# Side-chain swaps in a nanobody against dihydrodipicolinate reductase

The starting design is a nanobody with this sequence: QVQLVESGGGLVQPGGSLRLSCAASGFSVGTSLMTWVRQAPGKGPEWIATIDPFGATHYADSTKGRFTISRDNAKNTLYLQMTSLKPEDTALYYCARVLLGEDEEEPNEYRGPGTQVTVSS

Its target is dihydrodipicolinate reductase from Pseudomonadota, possibly a single domain of it: MRRIALAAMMMPAMAFAESWLPLTGDEVRSALEARTLIYDNGARQEFLPSGRTLYSAGEDSWGYWRVEGDRYCSTWPPSDLWACYALERSGDKLRFVGASGDVIQGVYAE

Structure prediction before any mutation:
């Protein structure tokens, strides 16, 4: 009695790459303005409509933020130089992508 | 109970290299605005490099292209790689966690005791 094993050709399950969608300038503003993020490292950041931003990691630090084109930009005194990031969304997650490909990821606090 | 402890300073010849370390405790360097500052005798402090929470780096013109700020989040340590050192780089180097309060005009600085770098023949 021979069992004919039909080897189902199981295509390897394609690892689901998270789908990250880039945000445009209006979407960047809407994603951040008046919102609070909690980052994977445990820090929190609040983005005020005034252009002030509060970064909290045990203690508070205030900086400035703005949208330039499709990017989030911030500066942190005493530095007067701005650093800018592309913003991307995947479901409930948000990430900031720097010019060298560095990534900071978080979720909304609420 | 924030603590920062710098190390890696010393005497080096012009054109030499050093790597400074800043061991942090009581907070995470990877989530903080961190900076390197130097102070030569008889001078005010000079901001030389900054790394923000997102990893963006900024450098003063005096050290741009010669110094590199970096961090190792697993060791909770900030670094300053210095190359092409000059006698004018002689100073006390310290790391700082920089905070600006909501209503304050000037940032608050939490710093370590520093490590001496001396560039001399």
């Amino acid at each position: 009695m021979r069992r004919i094993a039909l080897a189902a050709m199981m295509m390897p399950a394609m690892a689901f790459a998270e789908s990250w969608l880039p945000l445009t300038g209006d979407e960047v503003r809407s994603a951040l303005e008046a919102r609070t993020l909690i980052y994977d490292n445990g820090a929190r950041q609040e983005f005020l409509p005034s252009g002030r931003t509060l970064y909290s990691a045990g203690e508070d630090s205030w900086g400035y933020w703005r949208v330039e084109g499709d990017r989030y930009c911030s500066t942190w005194p005493p530095s007067d130089l701005w650093a800018c990031y592309a913003l991307e969304r995947s479901g409930d997650k948000l990430r900031f992508v720097g010019a060298s490909g560095d990534v900071i990821q978080g979720v909304y606090a609420e | 109970q924030v603590q920062l402890v710098e190390s890696g300073g010393g005497l080096v010849q012009p054109g030499g290299s050093l790597r400074l370390s800043c061991a942090a405790s009581g907070f995470s360097v990877g989530t903080s605005l961190m900076t390197w500052v130097r102070q030569a005798p008889g001078k005010g402090p000079e901001w030389i490099a900054t790394i923000d929470p997102f990893g963006a780096t900024h450098y003063a013109d005096s050290t741009k292209g010669r110094f590199t700020i970096s961090r190792d989040n697993a060791k909770n340590t900030l670094y300053l790689q210095m190359t092409s050192l000059k006698p004018e780089d002689t100073a006390l180097y310290y790391c700082a966690r920089v905070l600006l309060g909501e209503d304050e005009e000037e940032p608050n600085e939490y710093r370590g005791p520093g490590t001496q770098v001396t560039v001399s023949s």

The nanobody sets all three binding loops against the target's strands and loops. In CDR1, L33 touches target W76. In CDR2, F54 rests in a largely aromatic patch, while CDR3 lies across target E59, W62, P77 and P78. All structures and binding effects here are computed predictions, and experiments might show something different.

## Variant 1

Q: Binder P107, in CDR3, rests against target P77 and P78. What does P to D at position 107 do?

A: Predicted binding is weaker, so P107 stays. The model cannot place this variant reliably, but a charged aspartate is probably a poor partner for two nonpolar proline rings.

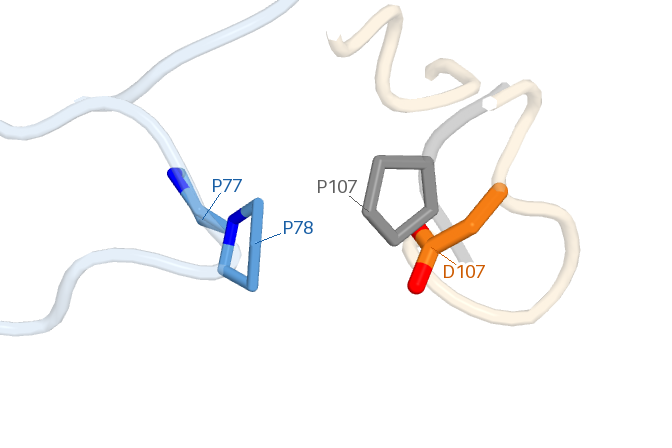
P to D at position 107, with the old side chain gray, the new one orange, and target P77 and P78 blue. In every panel, a dashed line is a polar contact in that particular model; the discussion ignores those that don't recur across predictions.

## Variant 2

Q: Binder D52, in CDR2, touches target W76 and hydrogen-bonds to Y85. How does D to T at position 52 fare?

A: It scores below the starting design and is dropped. Its placement is uncertain, though losing the carboxylate may be the cost.

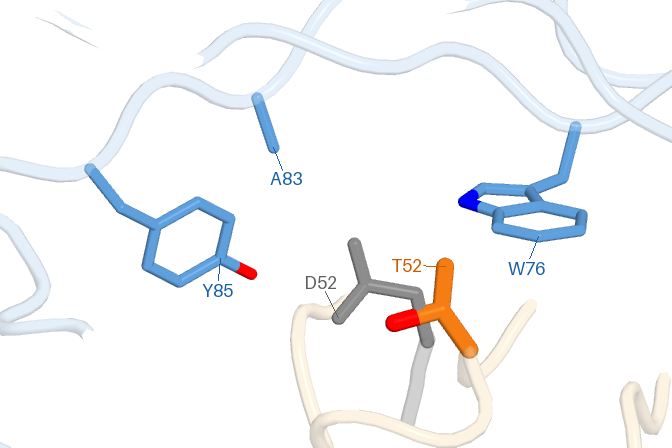
D to T at position 52, with target W76, A83 and Y85.

## Variant 3

Q: Binder H58, in CDR2, touches target L81 and A83. Binder L100, in CDR3, contacts target W62 and P77 and shares a backbone hydrogen bond with W62. What follows from H to Y at position 58 plus L to R at position 100?

A: The prediction is about level, and neither swap is kept. With no dependable structure, two harmless swaps cannot be told from two that cancel.

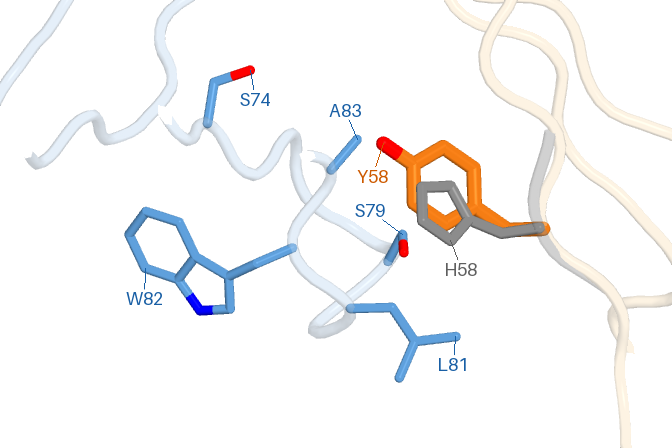
H to Y at position 58, with target S79, L81, W82 and A83.

## Variant 4

Q: Binder F54 sits among target Y39, Q45, Y72, Y85, F96 and I104. What happens with F to L at position 54?

A: Predicted binding is essentially unchanged, and F54 stays. The new contacts are unresolved, but leucine may supply enough nonpolar surface to stand in for the ring.

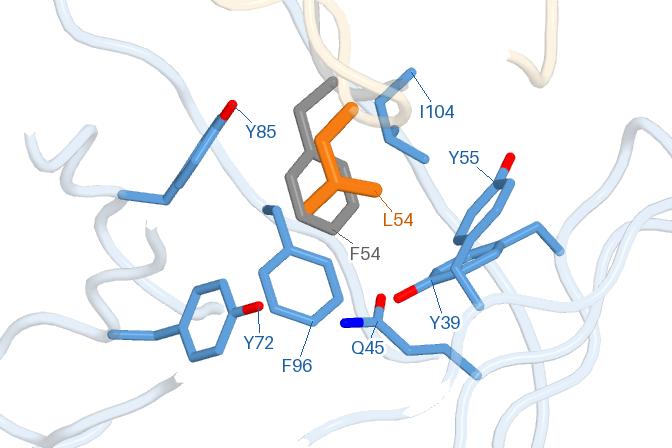
F to L at position 54, with target Y39, Y85, F96 and I104.

## Variant 5

Q: Binder G55, in CDR2, has no lasting contact with the target. Does G to A at position 55 matter?

A: The variant is less likely to bind, by the model, and is set aside. No reliable structure shows why; the loop may need a backbone shape that glycine adopts more easily.

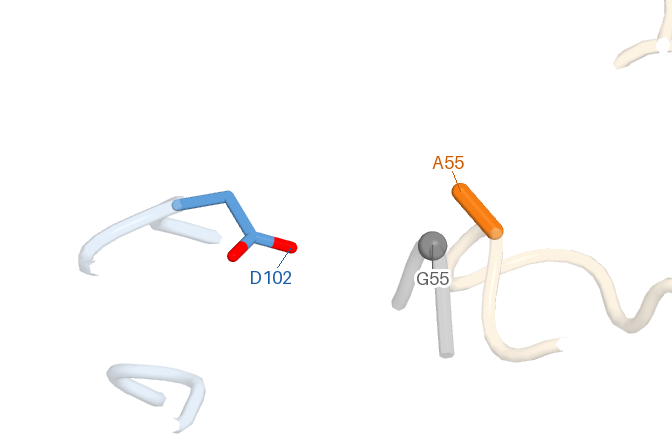
G to A at position 55, with target D102.

## Variant 6

Q: Binder D52 meets target W76 and Y85. What comes of D to S at position 52?

A: This is a predicted loss, so D52 remains. The geometry is uncertain, but serine and threonine together suggest that a short hydroxyl side chain cannot replace the acid.

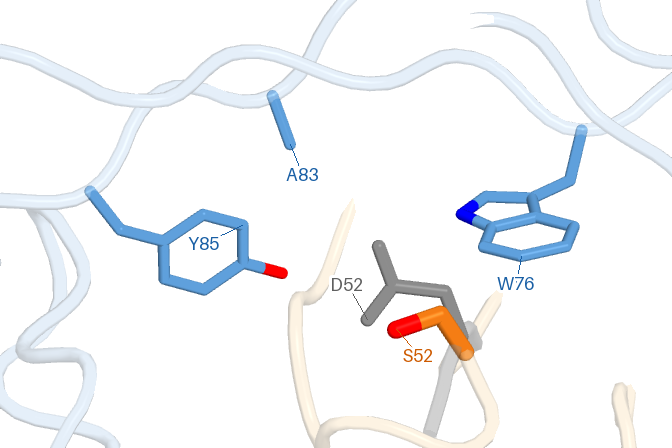
D to S at position 52, with target W76, A83 and Y85.

## Variant 7

Q: Binder E102, in CDR3, lies against target W62 and has a backbone hydrogen bond to R52. How does E to N at position 102 compare?

A: It comes out behind in the prediction and is dropped. The model settles on no clear arrangement; glutamate's length or charge may be missed.

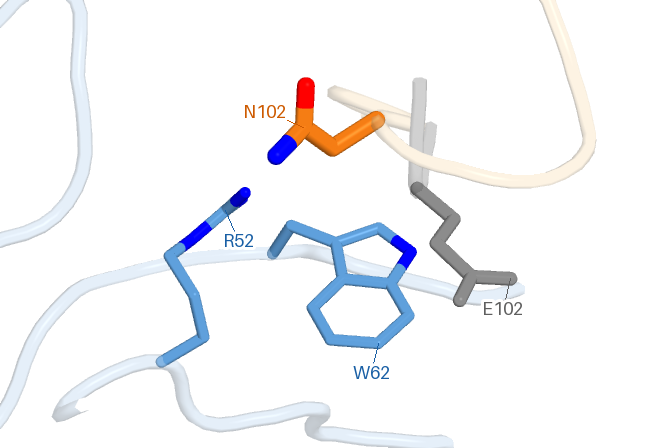
E to N at position 102, with target R52 and W62.

## Variant 8

Q: Binder D52 touches target W76 while hydrogen-bonding to Y85. What is the effect of D to E at position 52?

A: Predicted binding is much stronger, making this the best design so far. E52 still touches W76 but lacks the Y85 hydrogen bond, so the contacts do not explain the gain. An extra methylene may put the same charge in a more comfortable place.

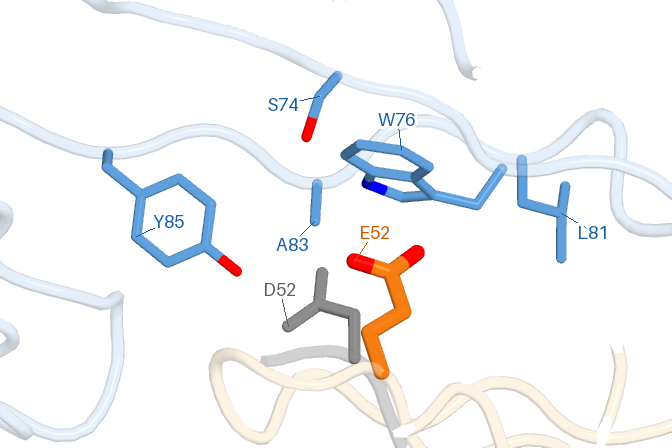
D to E at position 52, with target S74, W76, L81 and Y85.

## Variant 9

Q: Binder F54 now contacts target Y39, Y85, F96 and I104, while binder N108, in CDR3, has no regular partner. What about F to L at position 54 with N to K at position 108?

A: The pair scores far below the best design so far and is discarded. L54 keeps the same neighbours. Binder K108 and R97 form salt bridges with target E59, and binder A56 gains a backbone hydrogen bond to target Y85, but binder P107 leaves target P77. Added polar contacts thus need not bring a predicted gain. Leucine alone was neutral in an earlier background, which casts suspicion on lysine without isolating it.

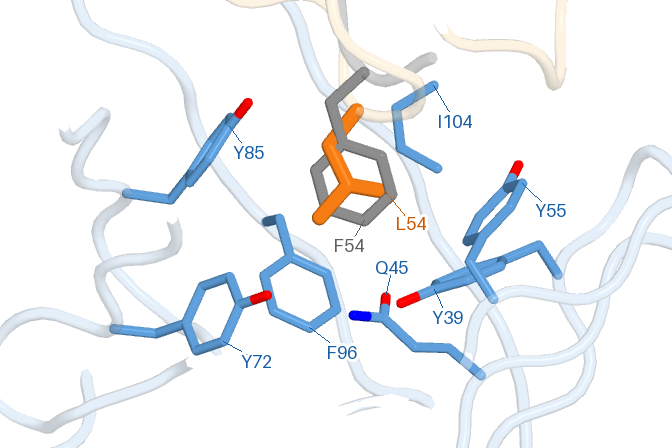
F to L at position 54, with target Y39, Y85, F96 and I104.

## Variant 10

Q: Binder L33, in CDR1, leans on target W76. What does L to I at position 33 bring?

A: It brings a predicted gain, and I33 joins E52 in the best design so far. The partner is still W76; branching nearer the backbone may fit the indole ring more snugly.

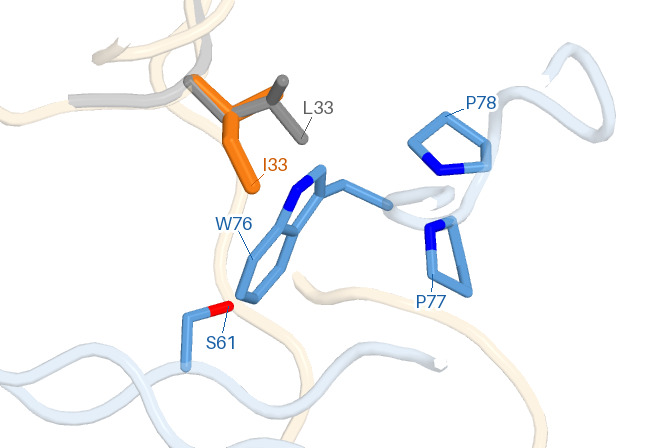
L to I at position 33, with target S61, W76, P77 and P78.

## Variant 11

Q: Binder E52 touches target W76, and binder H58 touches target L81. How do E to D at position 52 and H to Y at position 58 fare together?

A: Predicted binding weakens, and neither is kept. D52 retains W76, Y58 spreads over target S79, L81, W82 and A83, and binder framework residue W47 gains S79. Undoing the favorable glutamate is the likely cost, while tyrosine's own effect remains unknown.

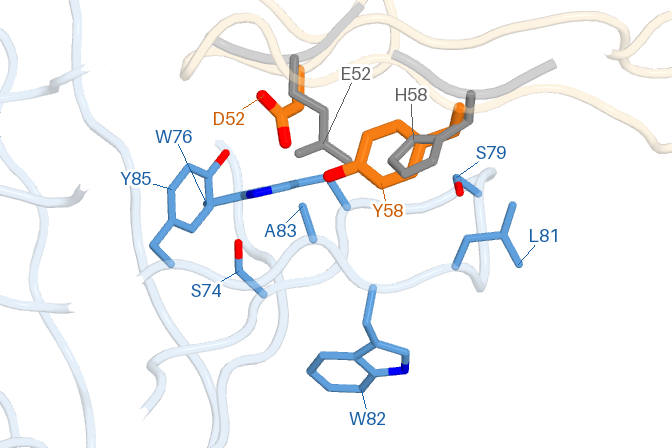
E to D at position 52 and H to Y at position 58, with target W76, S79, L81, W82 and A83.

## Variant 12

Q: Binder E52 lies against target W76. What happens with E to M at position 52?

A: The model finds binding far less likely, so E52 stays. M52 also touches W76, while binder H58 gains target W82 and binder T31 loses target A57. Methionine offers reach without charge, suggesting that the carboxylate matters as well as length.

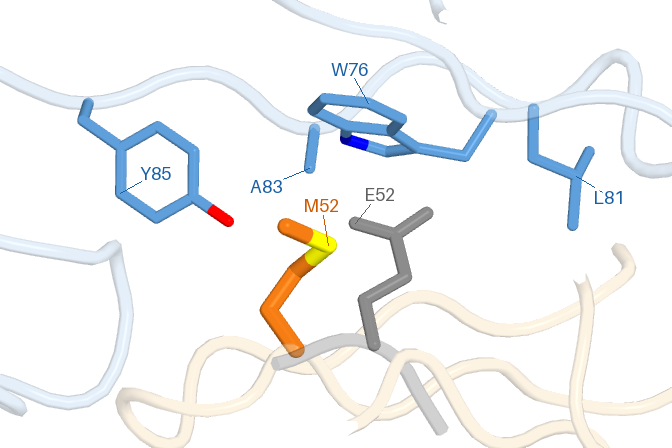
E to M at position 52, with target W76, L81, A83 and Y85.

## Variant 13

Q: Binder L100 contacts target W62 and P77, with backbone hydrogen bonds to S61 and W62. What does L to E at position 100 do?

A: The predicted loss is large, and L100 stays. E100 keeps P77 and the W62 backbone bond, but loses the W62 packing and the S61 bond. Among other rearrangements, binder P107 leaves target P77 and P78. An acid probably suits this nonpolar patch poorly, although arginine, with its longer hydrocarbon stem, was tolerated in a paired swap.

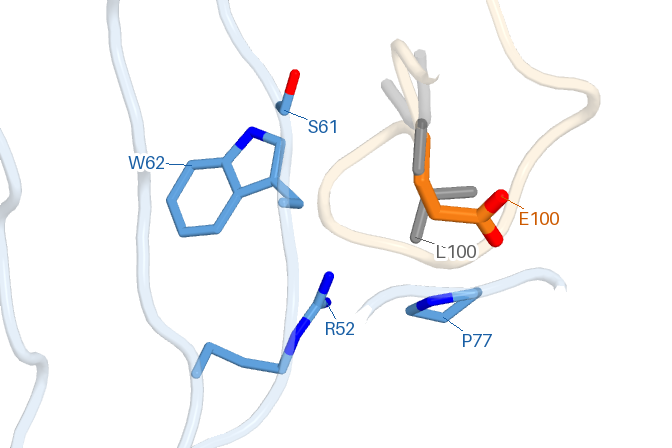
L to E at position 100, with target R52, S61, W62 and P77.

## Variant 14

Q: Binder T31, in CDR1, now touches target A57. How does T to V at position 31 compare?

A: It scores about the same, and T31 is retained. V31 touches target N41 as well as A57. The two side chains are similar in shape, so the hydroxyl seems to add little.

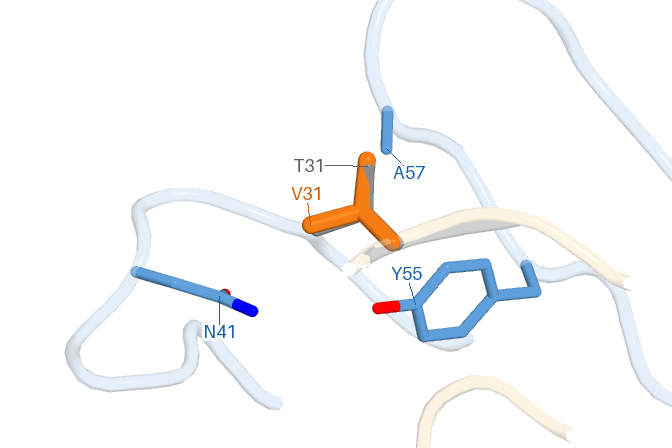
T to V at position 31, with target N41, Y55 and A57.

## Variant 15

Q: Binder E102 rests on target W62. What follows from E to I at position 102?

A: The variant falls behind in the prediction and is dropped. I102 touches W62 and makes a backbone hydrogen bond to target R52, but binder L100 loses its packing against W62. As with asparagine, a shorter, uncharged side chain may support this loop less well.

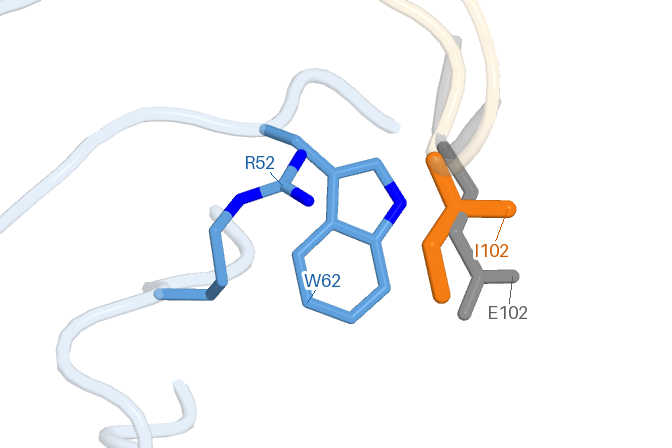
E to I at position 102, with target R52 and W62.

## Variant 16

Q: Binder P53, in CDR2, touches target Y55, and binder L99, in CDR3, touches target E59. What comes of P to F at position 53 with L to Y at position 99?

A: The pair comes out far ahead in the prediction, and both enter the best design so far. F53 keeps Y55 and reaches target S61 and W76. Y99 hydrogen-bonds to E59 and lies against S61, though binder L100 loses its bond to S61. The larger rings plausibly fill spare room, with tyrosine giving the acid a polar partner, but neither swap can be credited alone.

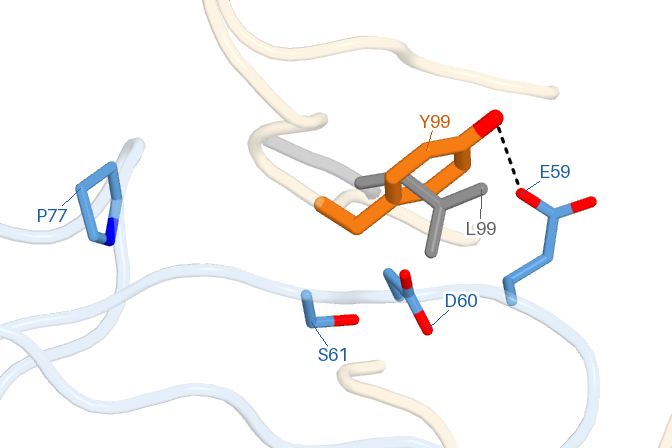
L to Y at position 99, with target E59, D60, S61 and P77.

## Variant 17

Q: Binder H58 contacts target L81. What is the effect of H to I at position 58?

A: Predicted binding is weaker, so H58 stays. I58 also touches L81, leaving the loss unexplained by contacts. A flat ring may fit better than a branched chain.

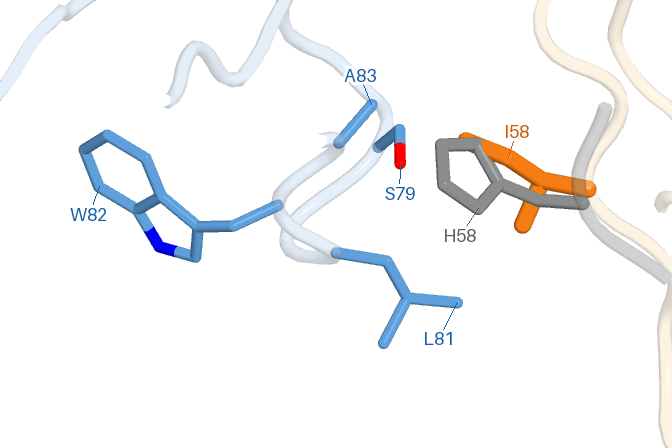
H to I at position 58, with target S79, L81, W82 and A83.

## Variant 18

Q: Binder V98, in CDR3, sits against target P78. How does V to A at position 98 fare?

A: It scores far below the best design so far and is discarded. A98 only grazes target S61, W76, P77 and P78, and the nanobody shifts. Binder W47 gains target P78 and S79, but binder F53 loses S61 and binder Y99 loses its hydrogen bond to target E59. Valine's bulk probably helps hold the neighbouring contacts in place.

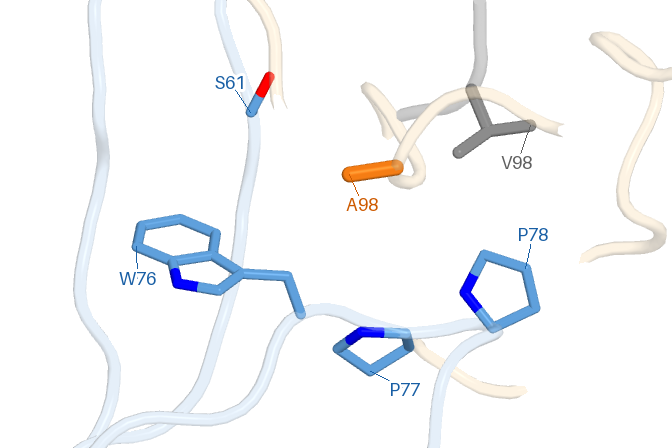
V to A at position 98, with target S61, W76, P77 and P78.

## The resulting design

The best design overall is variant 16, with far stronger predicted binding than the start. It carries L to I at position 33, D to E at position 52, P to F at position 53 and L to Y at position 99.

Its sequence is: QVQLVESGGGLVQPGGSLRLSCAASGFSVGTSIMTWVRQAPGKGPEWIATIEFFGATHYADSTKGRFTISRDNAKNTLYLQMTSLKPEDTALYYCARVYLGEDEEEPNEYRGPGTQVTVSS

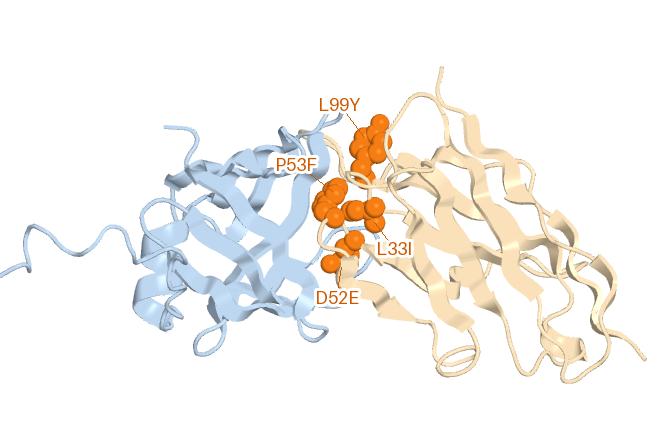
The whole final complex, with the target pale blue, the binder pale orange and the side chains that differ from the start as orange spheres.

## What this target wants

Around target W76, the predictions favor isoleucine at binder position 33 and glutamate at 52, where both length and charge seem to count. They favor aromatic rings at binder positions 53 and 99, tested only together, to span target Y55, S61 and W76 and hydrogen-bond to E59. The target's Y39, Y85, F96 and I104 patch takes a large nonpolar side chain at binder position 54.

In CDR3, the model prefers nonpolar V98, L100 and P107 over target W62, P77 and P78. It also favors keeping binder G55, H58 and E102, even though E102 ends up near the like charge of target D60. Binder position 31 accepts threonine or valine.

The predictions argue against acids at binder positions 100 and 107, removing the acid at 52 or 102, and shrinking 98.